Biochemist: The target is an exported protein from Candidatus Thiomargarita nelsonii, possibly just one domain of it: MAFSQNDSLETQVIKLLYQVKQEKCQQTARFDKLIQQLNDYLNLKENWDGYSGVAPTEKTINDAIKFVKSLPQQIPLPEPMVAGSGTVGLYWESQGIYAEIGFEGDGTFWCYGEDNEGNEAGEDRLDLGSQLPADLLKMLKTLA

The starting design is a 71-residue minibinder: MKRKIFLSKFFDTEAEALAYAEELAKKYGARIVFNNIKSGEEILGVPNPVRVFPPFAGPKSKWKVILFVEE

The two are predicted to dock like this:
């Protein structure tokens, strides 16, 4: 929605409020879609990847969902991914940043991020609820 | 005291992923572990493994190799 110099202050405020409401509705829809995509991985069949792949466990999916629910609001929602090992991942790829979170179903996650300046960040075996490494969090906040 | 090293890379083919994993294993003195076993089976007792994943359905539909090394 664009503002015009001819709009009254009242009209500009109403347009801004509508834009904010519309953005909130879109974010809720993206969140619901992500949760549904993660839950859909439970239905993957044996050998779904052509490499003797298995579906992730319910624990692995629930760990990923807990992580998504705990993301700071400044960080955009990731895209989901899954490997035949039963590993579930969340990733961001935008603005010269690639970042990812991996879940193995044991209550821990690994994380990795890189930018186009050669900086890298990551950590293995972080407990759910742990803060992300500061350098990785900084990269993710840049995407906001 | 040495710094942590974080490596994560996608590859188009298994052969490329294995070649990279062998390079990392040699460089860092690490074991290669294939992360194609059932969910919840872990790399128990292997410090700093080079992990090779079968293709992800997601960002690039590609093989993946990761290594996290604490030096």
């Amino acid at each position: 929605m664009a503002f015009s110099q001819n709009d009254s202050l009242e009209t500009q405020v109403i347009k801004l409020l509508y834009q904010v409401k519309q953005e909130k509705c879109q974010q809720t829809a993206r969140f619901d879609k992500l949760i549904q995509q993660l839950n859909d991985y439970l239905n993957l069949k044996e050998n779904w990847d052509g490499y003797s792949g298995v579906a992730p466990t319910e624990k692995t999916i629930n760990d990923a969902i807990k992580f998504v629910k705990s993301l700071p609001q400044q960080i955009p929602l990731p895209e989901p991914m899954v490997a035949g090992s039963g590993t579930v991942g969340l990733y961001w790829e935008s603005q010269g940043i690639y970042a990812e979170i991996g879940f193995e179903g044991d209550g821990t996650f690994w994380c990795y991020g890189e930018d186009n300046e050669g900086n890298e960040a990551g950590e293995d075996r972080l407990d759910l609820g742990s803060q992300l490494p500061a350098d990785l969090l900084k990269m993710l906040k840049t995407l906001a | 005291m040495k710094r942590k090293i974080f490596l994560s890379k996608f590859f188009d083919t298994e052969a490329e992923a294995l070649a990279y994993a062998e390079e990392l294993a040699k460089k860092y003195g690490a074991r290669i572990v294939f992360n194609n076993i059932k969910s919840g089976e872990e790399i128990l007792g292997v410090p700093n493994p080079v992990r090779v994943f079968p293709p992800f359905a997601g960002p690039k539909s590609k093989w993946k190799v990761i290594l996290f090394v604490e030096e």

What is the site like?

Structural biologist: It is mostly strands and neighboring loops. The target offers a nonpolar stretch at M81, V82 and A83, aromatics including W48, Y51, Y91, Y98, W110 and Y112, and acids including E100, E104, E120, E123 and D124. Every structure and binding effect we discuss is computed, not measured.

Biochemist: The first step substitutes K38->S, K64->H and F68->N in the binder. Is it predicted to bind weaker than the starting design, or stronger?

Structural biologist: Much weaker in the prediction, with no reliable pose. Binder K64 loses the dependable charge that pairs with target E100, and F68 the ring lying against target W110 and its neighbors. Either could matter, while K38 only grazes the target.

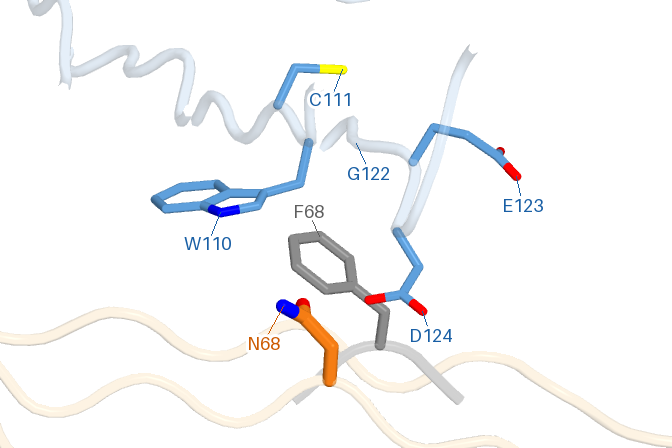
Binder F68->N near target W110, C111 and G122 to D124, with the old side chain gray, the new orange and target residues blue. The close-ups each come from a single predicted structure, whose polar contacts are dashed; some don't hold up in repeat predictions, and the text doesn't count them.

Biochemist: Is the F53->A, P55->L, F68->H variant predicted to be the better binder?

Structural biologist: No, predicted far worse, and its placement is uncertain. Binder F53 rests on target T87, and P55 on target Y51. Shrinking one ring, freeing the loop and making position 68 more polar could each cost nonpolar contact.

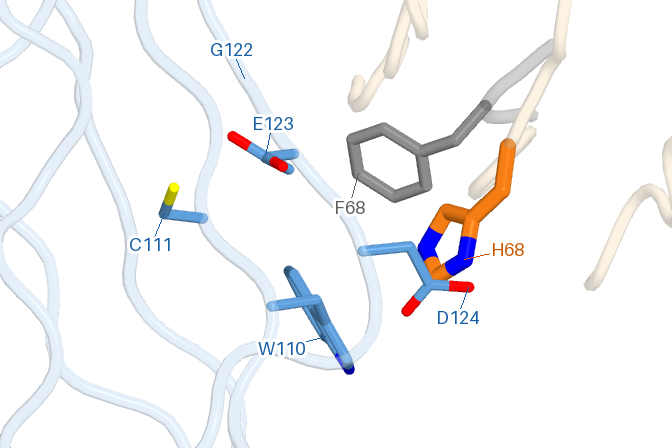
Binder F68->H near target W110, C111 and G122 to D124.

Biochemist: Is predicted binding diminished with F6->R, L7->A and E42->L?

Structural biologist: No; it is predicted to be greatly enhanced, and this becomes the running best. In the binder's first strand, F6 lies against target Y112, A121 and G122, whereas R6 forms a salt bridge with target E120. The pose shifts, and binder R3 engages target D124 by backbone and charge, though K4 loses target E123. Arginine plausibly suits this acidic edge, but A7 and L42, despite little or no contact, may contribute.

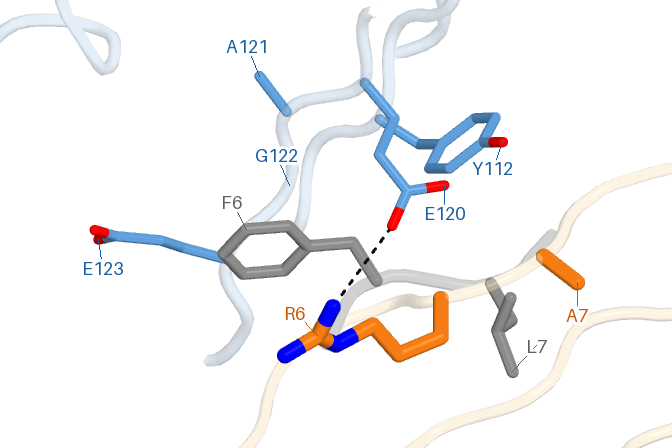
Binder F6->R and L7->A beside target Y112 and E120 to E123.

Biochemist: Are L44->K, F56->K and G58->S expected to make it a weaker binder?

Structural biologist: Yes, far weaker by prediction, with no trustworthy pose. Binder L44 and G58 are marginal contacts, but loop residue F56 covers target M81, V82 and A83. Putting a charge on that nonpolar patch is my main suspect.

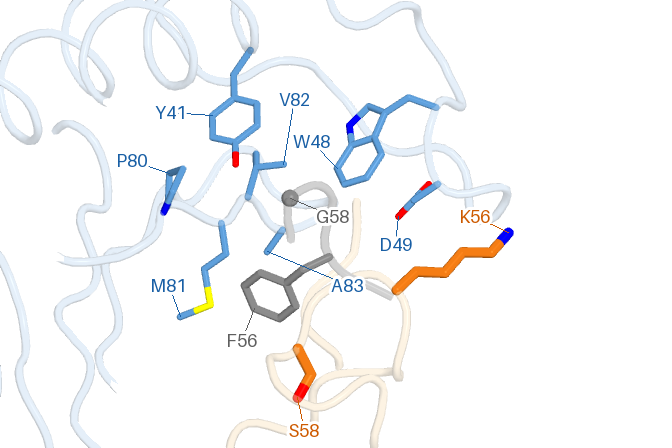
Binder F56->K and G58->S near target W48 and P80 to A83.

Biochemist: Is the K4->P, R6->F, K60->R variant predicted to bind weaker than the running best, or stronger?

Structural biologist: Much weaker, as computed. Restoring binder F6 recovers packing but gives up the salt bridge to target E120, and binder R3 lets go of target D124. Proline may also distort the first strand. Binder R60 keeps lysine's pairing with target E93, though not its backbone hydrogen bond to target Y91.

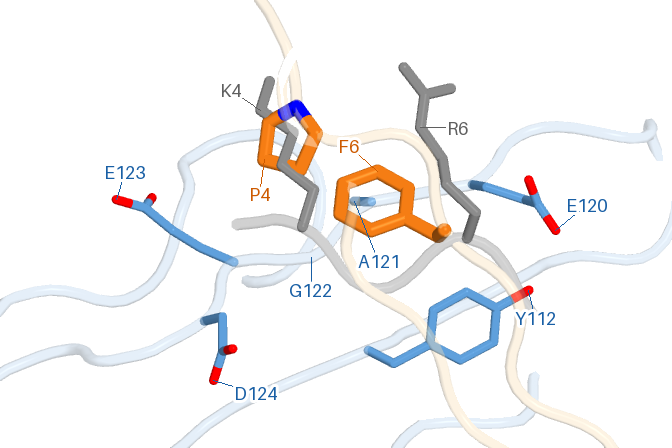
Binder R6->F and K4->P beside target Y112 and E120 to D124.

Biochemist: Is R6->M, E14->N, R51->E predicted to bind better?

Structural biologist: No, predicted far worse, without a settled pose. Methionine cannot pair with target E120. Binder R51, in the third strand, bonds to target T87 and E104, so glutamate there would set acid against acid. Binder E14 is peripheral.

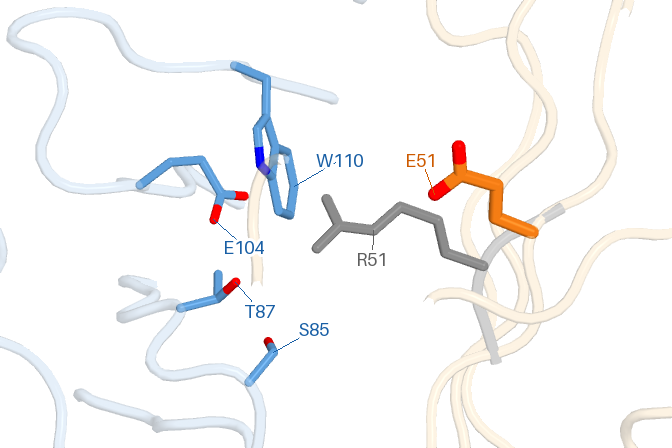
Binder R51->E near target S85, T87, E104 and W110.

Biochemist: Is modelled binding diminished with K38->P, P49->A and P54->G?

Structural biologist: No; it is predicted to be enhanced, giving a new running best. Binder positions 38 and 49 have no lasting contact before or after, and loop position 54 goes from resting on target Y51 to brushing D49. Elsewhere, binder I5 gains a backbone hydrogen bond with target G122 and K4 regains target E123, while R3 loses its salt bridge. Altered backbone flexibility may seat the first strand better; the substituted residues' own contacts don't explain the gain.

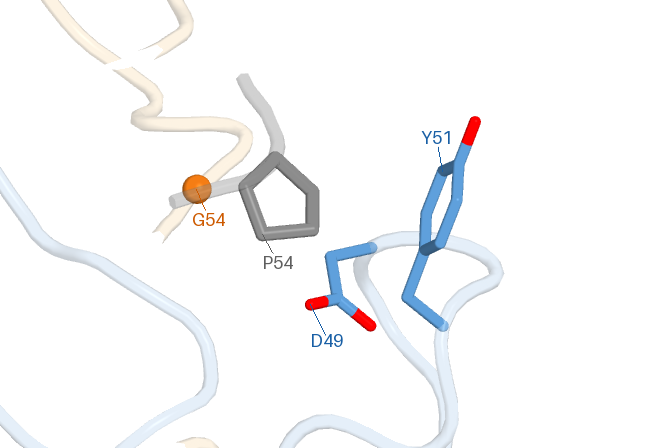
Binder P54->G beside target D49 and Y51.

Biochemist: Are F10->V, A57->W and F68->N expected to weaken the binder?

Structural biologist: Yes, severely in the prediction, which finds no convincing pose. Binder F10 reaches target M81 and Y98, and valine may fall short. Binder A57 sits against target W48 and bonds to the V82 backbone, where tryptophan may be too bulky. The F68 ring, now on target D124, goes too.

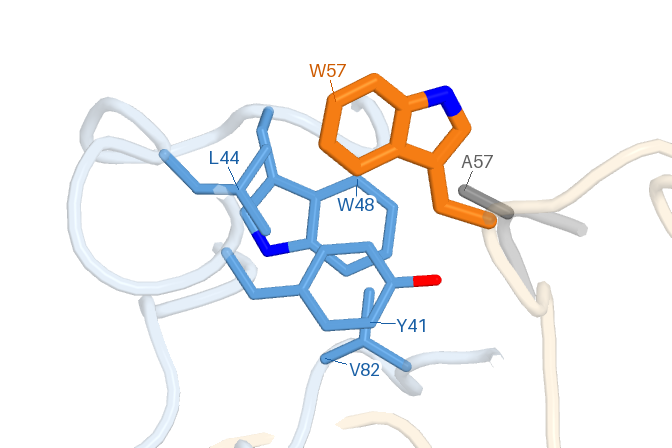
Binder A57->W near target Y41, L44, W48 and V82.

Biochemist: Would the K2->Y, P59->F, F68->N variant be expected to bind weaker, or stronger?

Structural biologist: The prediction is much weaker. Yet binder Y2 gains target E123, F59 adds target Y98 to proline's M81 and Y91, and N68 hydrogen-bonds to target D124. Binder R51 loses its bond to target T87, but the contacts hardly explain so large a drop.

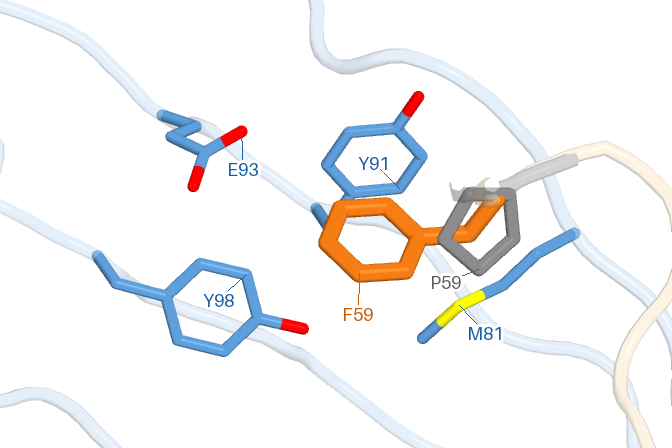
Binder P59->F among target M81, Y91, E93 and Y98.

Biochemist: Is I5->K, R6->I, N35->Q predicted to be better?

Structural biologist: No, predicted far worse, and it cannot be placed reliably. Binder I5 nestles against target W110, Y112 and G122 to D124, a spot that probably favors a nonpolar side chain despite the nearby acids. Isoleucine at 6 also forfeits target E120, while binder N35 has little contact to lose.

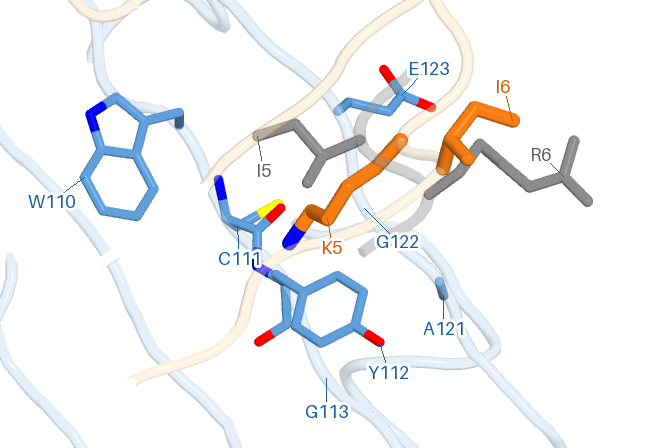
Binder I5->K and R6->I, laid onto the earlier design's pose, near target W110 to G113 and A121 to E123.

Biochemist: Is computed binding diminished with K4->V, A7->E and F10->Y?

Structural biologist: Yes, predicted to be greatly diminished. Binder V4 cannot pair with target E123, and E7 brings an acid toward an acidic surface without making steady contact. As the pose shifts, binder Y10 leaves target M81 and Y98 to hydrogen-bond with E114, and binder I5 slips off target W110.

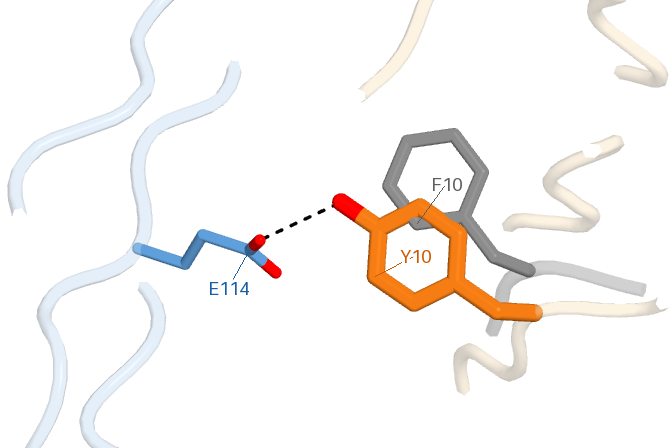
Binder F10->Y beside target E114, with the old binder laid onto the new pose.

Biochemist: Are F10->E, A57->L and P59->L predicted to make it weaker?

Structural biologist: Yes, far weaker as modelled. Binder E10 trades the ring's packing for likely repulsion from target E114. Binder L57 loses target W48 and V82, and R6 loses target E120, although L59 retains proline's partners.

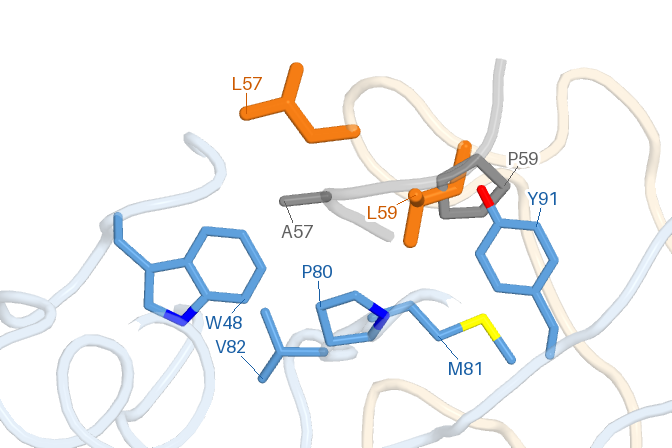
Binder A57->L and P59->L near target W48, P80 to V82 and Y91.

Biochemist: Is the K2->M, L42->I, I66->L variant predicted to bind weaker, or stronger?

Structural biologist: Probably neither; it is predicted to be roughly equal, so the running best stands. Binder positions 2 and 42 have little or no target contact. In the fourth strand, L66 leans on target W110 as isoleucine does, suggesting either shape serves.

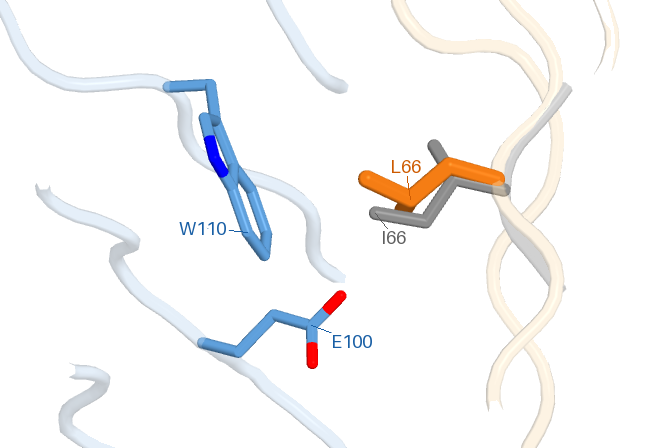
Binder I66->L beside target E100 and W110.

Biochemist: Is S8->P, S39->D, A57->K predicted to be better?

Structural biologist: No, predicted far worse. Binder P8 loses serine's hydrogen bond to target E100 and may bend the first strand, since K4 and I5 also lose their bonds to the target. Binder D39 makes no lasting contact, while K57 keeps alanine's contacts and adds target L44.

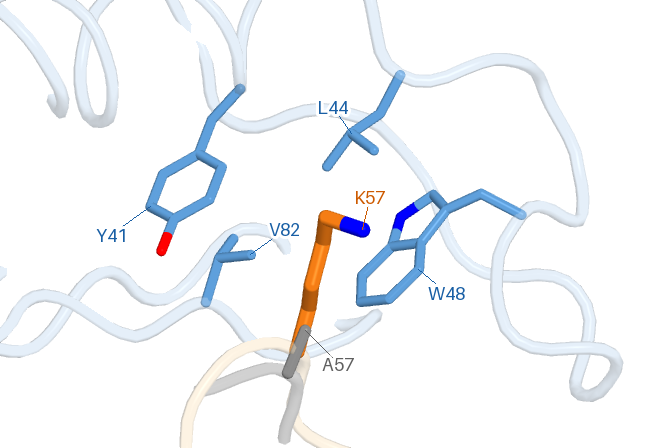
Binder A57->K near target Y41, L44, W48 and V82.

Biochemist: Is modelled binding diminished with N36->P, A57->L and F68->E?

Structural biologist: Yes, predicted to be diminished. Binder L57 keeps alanine's contacts and adds target Y41, and position 36 remains peripheral. Binder E68 replaces packing on target D124 with a like charge beside it, a plausible cost. Binder R51 also loses its bond to target T87.

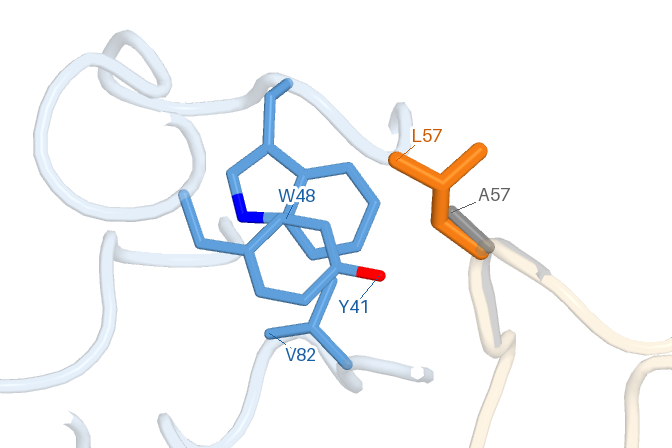
Binder A57->L near target Y41, W48 and V82.

Biochemist: Are I5->V, L42->R and A57->L expected to weaken it?

Structural biologist: No, predicted binding is about unchanged, and nothing is carried forward. Binder V5 and L57 preserve their predecessors' packing and backbone bonds, and R42 stays off the target. Leucine therefore seems tolerable at 57, which points to its companion substitutions in the earlier losses.

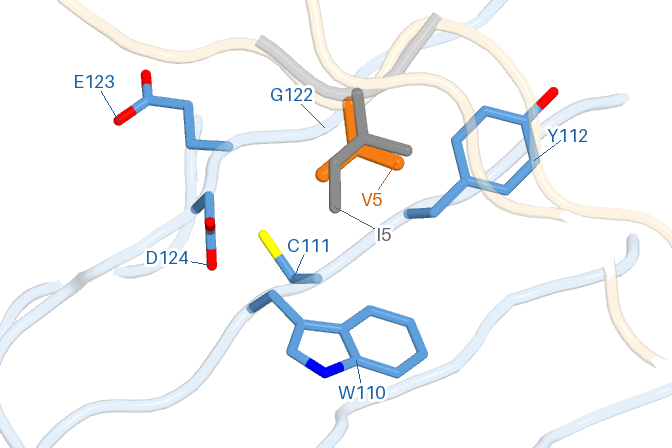
Binder I5->V against target W110 to Y112 and G122 to D124.

Biochemist: Would the F53->Y, F56->S, P59->M variant be expected to bind weaker, or stronger?

Structural biologist: Much weaker, by prediction. Binder Y53 moves from target T87 to A83, S56 only skims the patch that phenylalanine covers, and M59 keeps target Y91 but loses M81. The loop's nonpolar grip appears to loosen, and binder K4 and I5 lose their bonds as well.

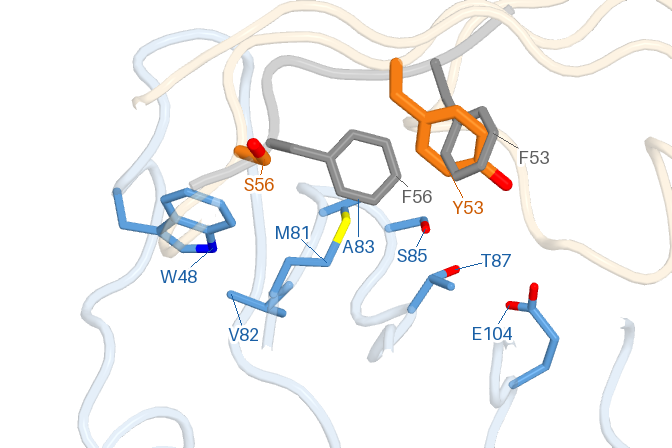
Binder F53->Y and F56->S near target W48, M81 to A83, S85, T87 and E104.

Biochemist: Which design is best overall?

Structural biologist: The one carrying F6->R, L7->A and E42->L together with K38->P, P49->A and P54->G. It is predicted to bind far better than the start, with a confidently modelled interface: MKRKIRASKFFDTEAEALAYAEELAKKYGARIVFNNIPSGELILGVPNAVRVFGPFAGPKSKWKVILFVEE

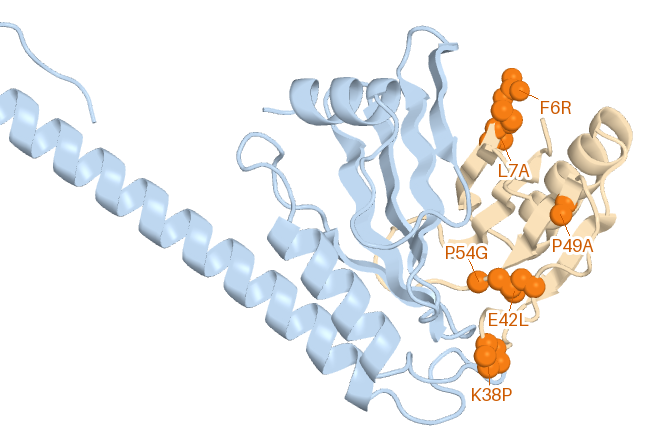
The final complex, with the target pale blue, the binder pale orange and side chains that differ from the start as orange spheres.

Biochemist: So what does this target want from a binder?

Structural biologist: The predictions favor a first strand that bonds to the backbone of target G122 and D124, with a branched nonpolar residue at binder position 5. They favor positive charges facing the acids: binder K4, R6, R51 and K64 opposite target E123, E120, E104 and E100, with binder S8 also bonding to E100.

They also favor nonpolar cover. Binder F10, F56 and P59 gather around target M81, while binder F53 meets target T87, P55 and W63 meet target Y51, and F68 meets target D124. Alanine or leucine suits position 57, bonded to the target V82 backbone, and isoleucine or leucine suits 66, against target W110.

They disfavor acids facing the target's acids, prolines in the first strand, losing R6, and polar replacements for the contacting phenylalanines. Because the substitutions come in groups, each preference for a single position remains an inference.